# Side-chain replacements in a minibinder against a DUF4469 protein

A site built largely from β-strands poses a double chemical problem: a partner must satisfy backbone hydrogen-bonding groups while fitting its side chains among hydrophobic and charged neighbours. Here the site belongs to a DUF4469 domain-containing protein from Gemmatimonadota, and the partner is a 71-residue minibinder. All structures and changes in binding come from computation, not experiment.

Target sequence, possibly one domain of the protein: MFQHVWLSNFPAVYPRTHLVLRVRGRRTEIGMHTIRIRFVDEAGTELLGGEGTVQFGEPPAGVVDVEAGAVLVFDVPLPRPGAYAFEISLDGEVASRVALTAGYPQQLGEEKRER

Starting binder: SARRIEAALVLSEYAARFERYLRGRFPDRFEAGYLRFRAADGAARYVPLLRLDSGLSREEIRRIYDAARRQ

Here is the predicted structure of the unmutated complex.
Amino acid sequence: MFQHVWLSNFPAVYPRTHLVLRVRGRRTEIGMHTIRIRFVDEAGTELLGGEGTVQFGEPPAGVVDVEAGAVLVFDVPLPRPGAYAFEISLDGEVASRVALTAGYPQQLGEEKRER
Amino acid sequence: SARRIEAALVLSEYAARFERYLRGRFPDRFEAGYLRFRAADGAARYVPLLRLDSGLSREEIRRIYDAARRQ
Repeated sequence: MFQHVWLSNFPAVYPRTHLVLRVRGRRTEIGMHTIRIRFVDEAGTELLGGEGTVQFGEPPAGVVDVEAGAVLVFDVPLPRPGAYAFEISLDGEVASRVALTAGYPQQLGEEKRER
Repeated sequence: SARRIEAALVLSEYAARFERYLRGRFPDRFEAGYLRFRAADGAARYVPLLRLDSGLSREEIRRIYDAARRQ
């Protein structure tokens, strides 16, 4: 299912968007890893980005994988209506994408556009 | 073949409720995790916010992710 944002005007900054991550690895990957986030437009232009670290700790006995989590908060730029995505990389490789579509609200009966 | 990263968004409309959940359920875990970065000129343009400390247990991660999915 796609996430949709409805705004009356563009350009806009869409505040307090939380990105919640659940990151998994093998036991051999206990330690520190790099998470990189890119928020991109339809053309792939980076509008927002950053890096951080995540640590895999020792798992409970009998658990075959390691796990880490993060909650990241963004004020995301939305310069125009269209398709956007969060691109999430682990140790330099893209591992996930989360789509976000921005547009004008629909009105009853007919769609109206601002110019 | 399990995904290495599962991700969920909580949009602005639900952010306050989700933050109250986090502060209530995990008060000592997220004080530093809501850092905002601003551009050098001080404007809130295109500045990522990254949680700097993710010392969450597996169970805490699952609960937070499930709560985000329910929004």

At the outset, the binder's first strand pairs with target H18, V20 and R22. Each mutant is made from, and compared with, the best design so far. Residues belong to the binder unless assigned to the target.

## The second strand and the loop after the third

Consider L35M/L52F. The predicted affinity is greatly raised. Neither leucine has a persistent target contact, whereas M35, in the second strand, lies against target I37, G50, E51, G52 and L72. F52 covers target G69, A70 and V71 and forms a backbone hydrogen bond with that glycine. Glycines leave room that a flexible methionine or a flat ring plausibly fills, but the pose also shifts, and neither replacement can be credited alone. Both are carried forward.

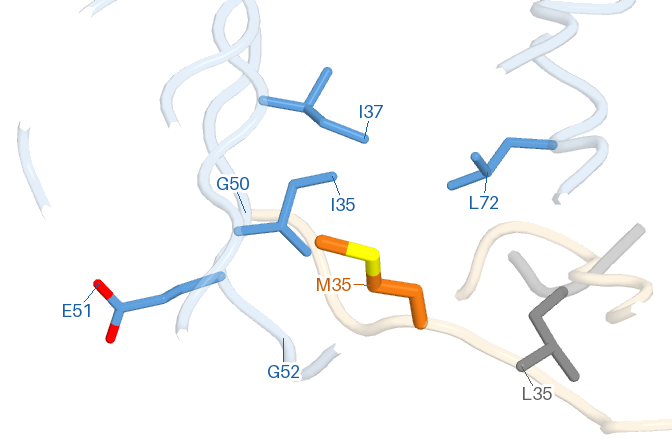
L35M near target I37, G50, E51, G52 and L72, with the old binder laid onto the new pose; the old side chain is gray, the new one orange and target residues blue. Throughout, dashed lines are the polar contacts of just the one model drawn; only those that persist from model to model count as bonds in the text.

## The first strand and first helix

L11I/E19V is predicted to weaken binding sharply. At the end of the first strand, I11 retains the leucine's contacts with target Q3, V5 and Y14 and adds target T17, but neighbouring S12 loses its hold on target Y14. In the helix, V19 still touches target H18 but gives up the glutamate's hydrogen bond to it and salt bridge with target R16. Either replacement could be responsible.

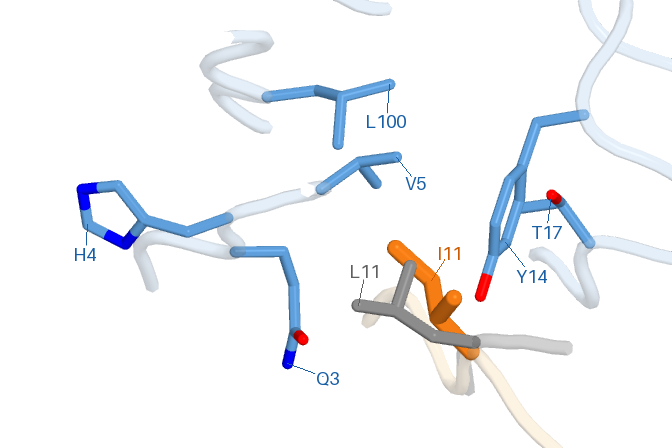
L11I beside target Q3, V5, Y14 and T17.

If we introduce E19A, the prediction is tighter binding. Alanine abandons the glutamate's interactions with target R16 and H18, while L9 gains a backbone hydrogen bond to target Q3, V10 meets target H18, and R58 forms a salt bridge with target D65. The cause is unclear, though exposed salt bridges often barely repay the cost of displacing water. E19A joins L35M/L52F in the best design so far.

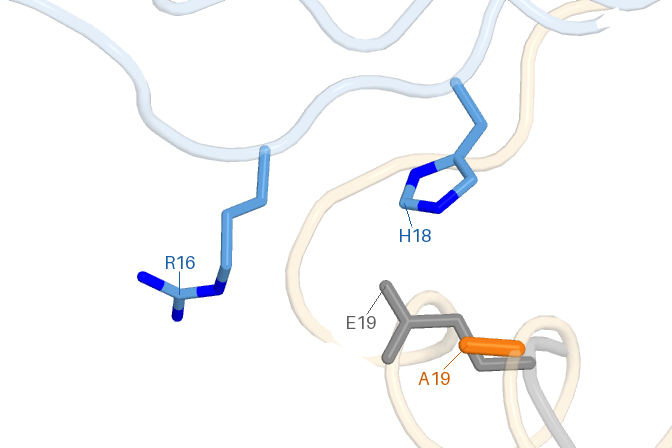
E19A with target R16 and H18.

With I5V, predicted binding holds about steady. Like isoleucine, valine nestles against target V23, I88, A95 and S96, and it also touches target L90. Either β-branched hydrophobic residue seems to suit this strand position, and I5 is retained.

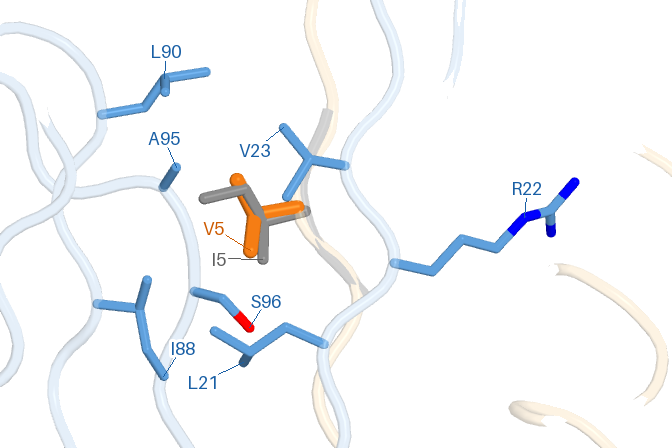
I5V among target V23, I88, L90, A95 and S96.

## The third strand

Consider L49V. The modelled affinity is lowered. Both side chains touch target L72, but M35 now loses that residue, and R51 loses its hydrogen bond to the backbone of target T53. The shorter valine may support the surrounding packing less well.

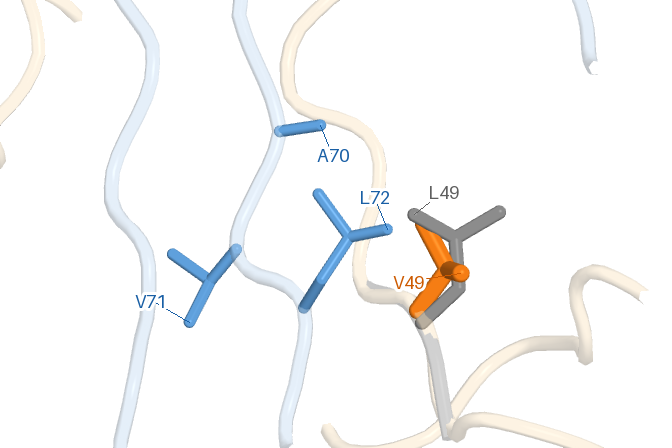
L49V next to target A70, V71 and L72.

L49V/S54L leaves predicted binding essentially unchanged. V49 again touches target L72. In the following loop, L54 reaches target Q55 where serine had no lasting contact, and D53 hydrogen-bonds to that glutamine's backbone. Since L49V alone is unfavorable, S54L appears to offset it, but the pair is not adopted.

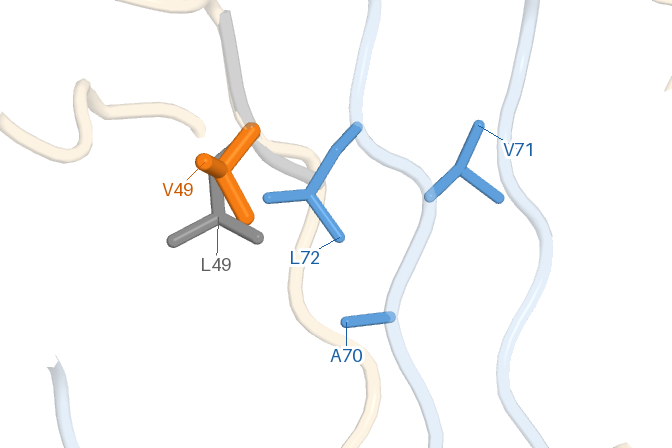
L49V, from the double mutant, beside target A70, V71 and L72.

## Hydrophobic patches and flanking loops

If we introduce L9I/V47S, we expect much looser binding. I9 still meets target F86, V98 and L100, but loses target L19 and the backbone hydrogen bond to target Q3. In the third strand, S47 trades the valine's packing against target L72, V73 and F74 for a hydrogen bond to the V73 backbone. Both replacements probably erode hydrophobic burial, in unknown shares.

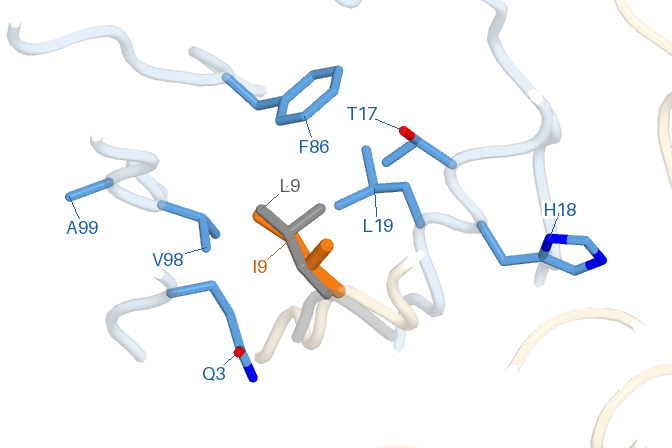
L9I among target Q3, L19, F86 and V98.

With R4Q/L22D, predicted binding deteriorates severely, and the complex cannot be modelled reliably. Before the change, R4 pairs its backbone with target R24 and forms a salt bridge with target E29, while L22, in the first helix, only grazes target V71. Losing the arginine's charge or disturbing the helix with aspartate could each matter.

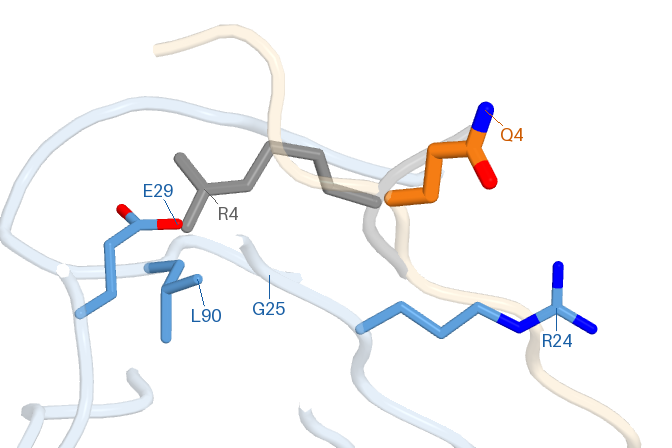
R4Q near target R24, G25 and E29.

Consider S12I/F52L. The computed affinity is greatly lowered. I12 keeps the backbone hydrogen bond to target Y14 and touches target P15 and R16, but lacks the serine's hydrogen bond to the P15 backbone. L52 stays on target G69 and A70 but misses target V71. This hints that the ring is useful, without isolating its effect.

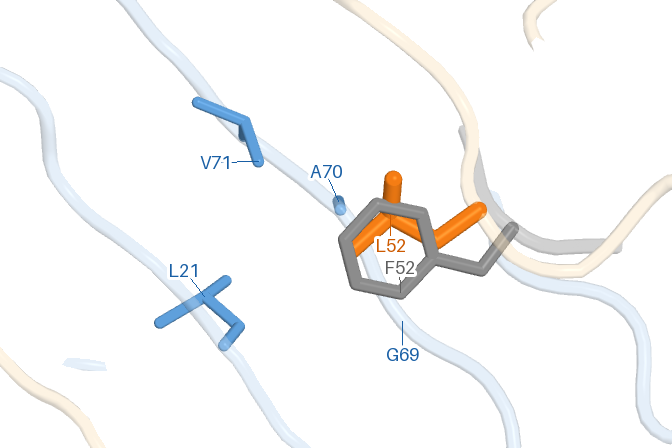
F52L over target G69, A70 and V71.

## The junction of the first strand and helix

L11H/E13D is predicted to weaken binding greatly. H11 leaves target Q3 and V5, lying instead against target Y14 and R16 and hydrogen-bonding to the backbone of target P15. D13 loses the glutamate's faint contact with target Y14, and S12 loses its bonds to target Y14 and P15. The junction seems to rearrange, through either replacement or both.

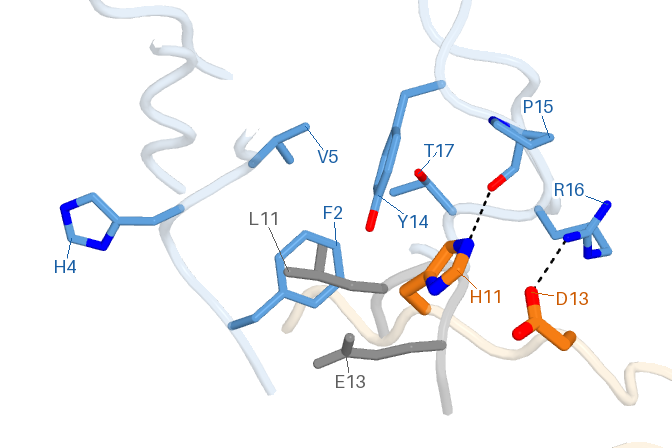
L11H/E13D near target V5, Y14, P15 and R16.

If we introduce L11A, the model gives far looser binding. Alanine touches target F2 in place of target Q3, V5 and Y14, and S12 again releases Y14. This single replacement suggests that the leucine's bulk both fills the site and positions its neighbour.

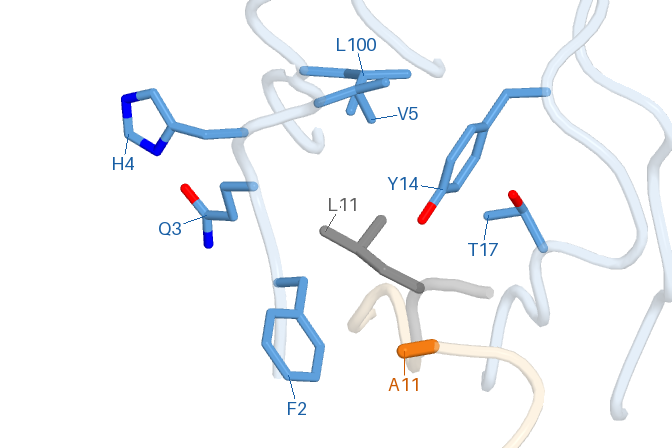
L11A with target F2, Q3, V5 and Y14.

With S12Y, computed binding holds roughly level. Tyrosine preserves the backbone hydrogen bond to target Y14 and spreads over target Y14, P15 and R16, perhaps making up for the lost bond to the P15 backbone. A larger residue can thus be accommodated, although S12 is kept.

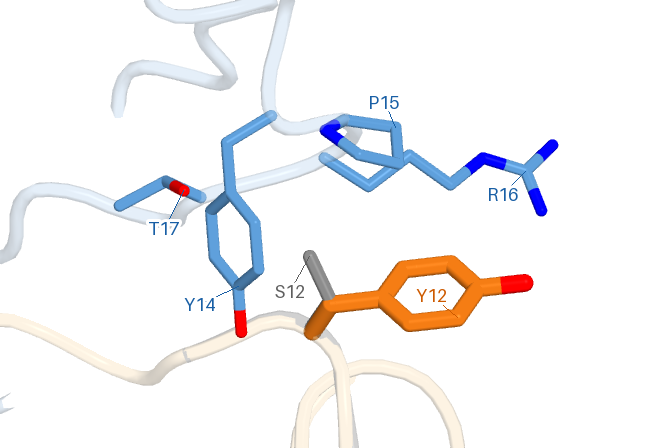
S12Y against target Y14, P15 and R16.

Consider L11K. The predicted affinity falls steeply. Lysine makes no stable target contact, and S12 detaches from target Y14. A charged chain seems a poor substitute for leucine against target Q3, V5 and Y14. Every substitution tried at position 11 shares this disruption of S12.

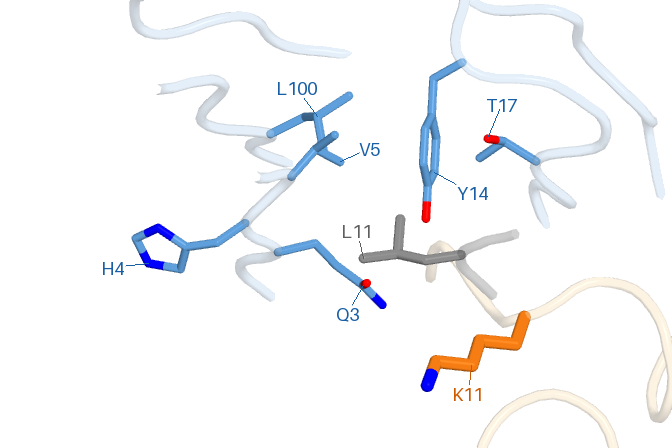
L11K near target Q3, V5 and Y14.

## Along the paired strands and their ends

E6W/S12W is expected to weaken binding substantially. W6 keeps its backbone pairing with target R22 and rests against target V20 and R22, but forfeits the glutamate's salt bridges with target R22 and R24. W12 merely brushes target R16 and H18, without the serine's hydrogen bonds, and L11 slips off target Q3 and V5. Lost charge pairing and a displaced junction are both plausible causes.

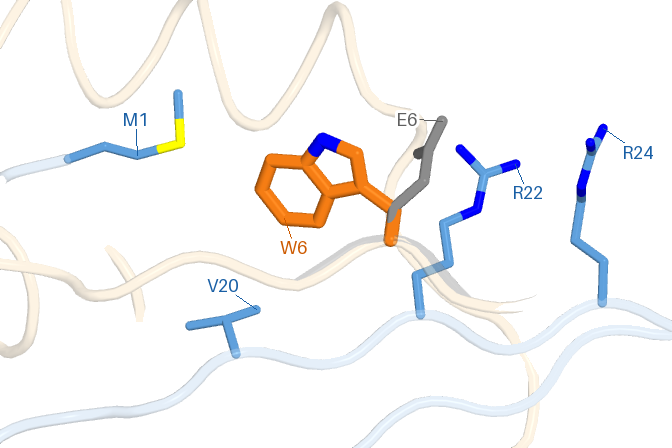
E6W beside target V20, R22 and R24.

If we introduce R3A/R38M, much looser binding is predicted. A3 has only a marginal contact with target R24, to which R3 made a backbone hydrogen bond. M38 preserves the second strand's backbone pairing with target G49, while L9 loses its bond to target Q3. These modest differences do not readily explain so large a drop.

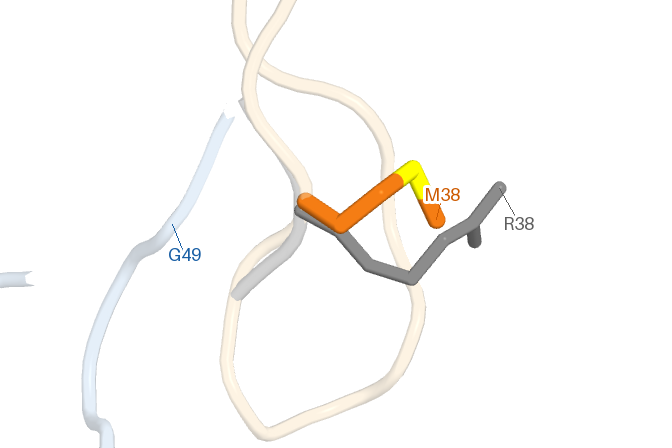
R38M alongside target G49.

With I5P/A8L, modelled binding deteriorates markedly. P5 keeps most of the isoleucine's contacts but loses target V23, and L8 maintains the backbone pairing with target V20. R4 no longer pairs with target R24, and S12 loses its bond to target Y14. Proline's constrained backbone could distort the strand, but A8L may also contribute.

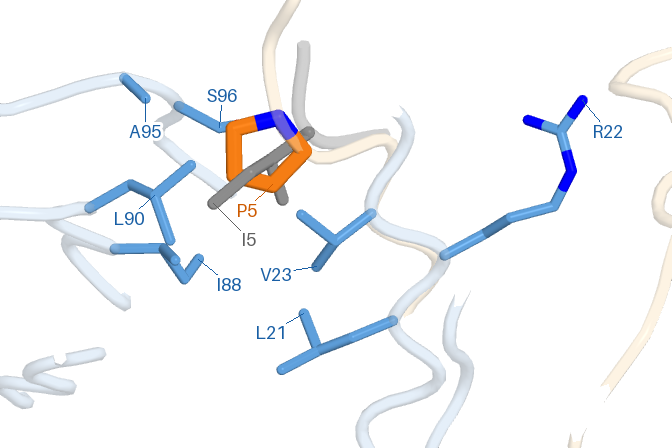
I5P near target V23, I88, A95 and S96.

Consider E13W. The expected affinity is greatly lowered. Glutamate only skims target Y14, and tryptophan makes no lasting target contact, so direct interactions explain little. S12 does lose its backbone hydrogen bond to target Y14, suggesting an indirect effect on the start of the helix.

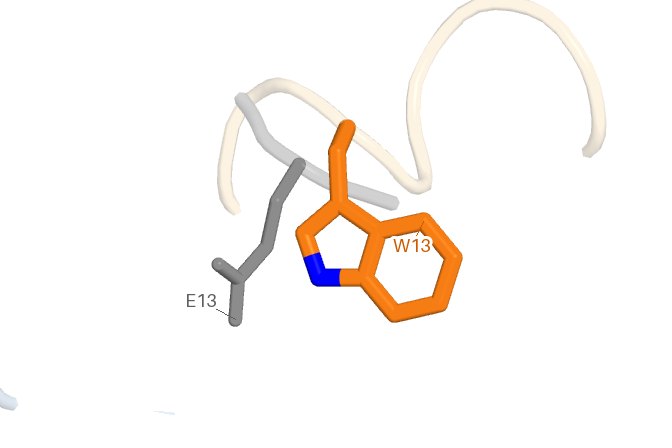
E13W, with no target residue close enough to be drawn.

## What the target asks of a binder

The best design overall is L35M/L52F/E19A. It has a confidently modelled interface and is predicted to bind far better than the starting binder.

Final binder: SARRIEAALVLSEYAARFARYLRGRFPDRFEAGYMRFRAADGAARYVPLLRFDSGLSREEIRRIYDAARRQ

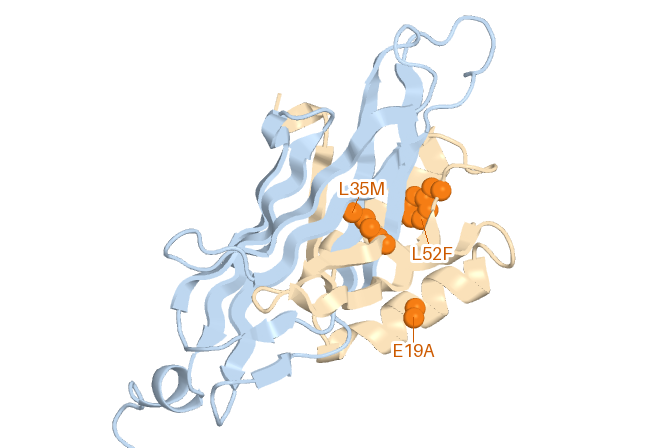
The whole final complex, with the target pale blue, the binder pale orange and side chains that differ from the start as orange spheres.

The predictions favor backbone pairing along several target strands: the binder's first strand with target H18, V20 and R22, its second with target G49, and its third with target V71 and V73. Hydrophobic side chains fill the surfaces alongside. Methionine at 35 and phenylalanine at 52 are favored as a pair, isoleucine or valine serves at 5, and leucine is preferred at 11 and 49. L9 and V47 appear worth keeping, as do the charge partners R4 and E6, though these were changed only in double mutants.

Near target Y14, the predictions favor L11 followed by serine or tyrosine, with the backbone hydrogen bond from position 12 intact. At 19, alanine is preferred to glutamate despite the lost salt bridge. They disfavor alanine or lysine at 11, tryptophan at 13 and, less certainly, proline in the first strand or a polar residue at 47.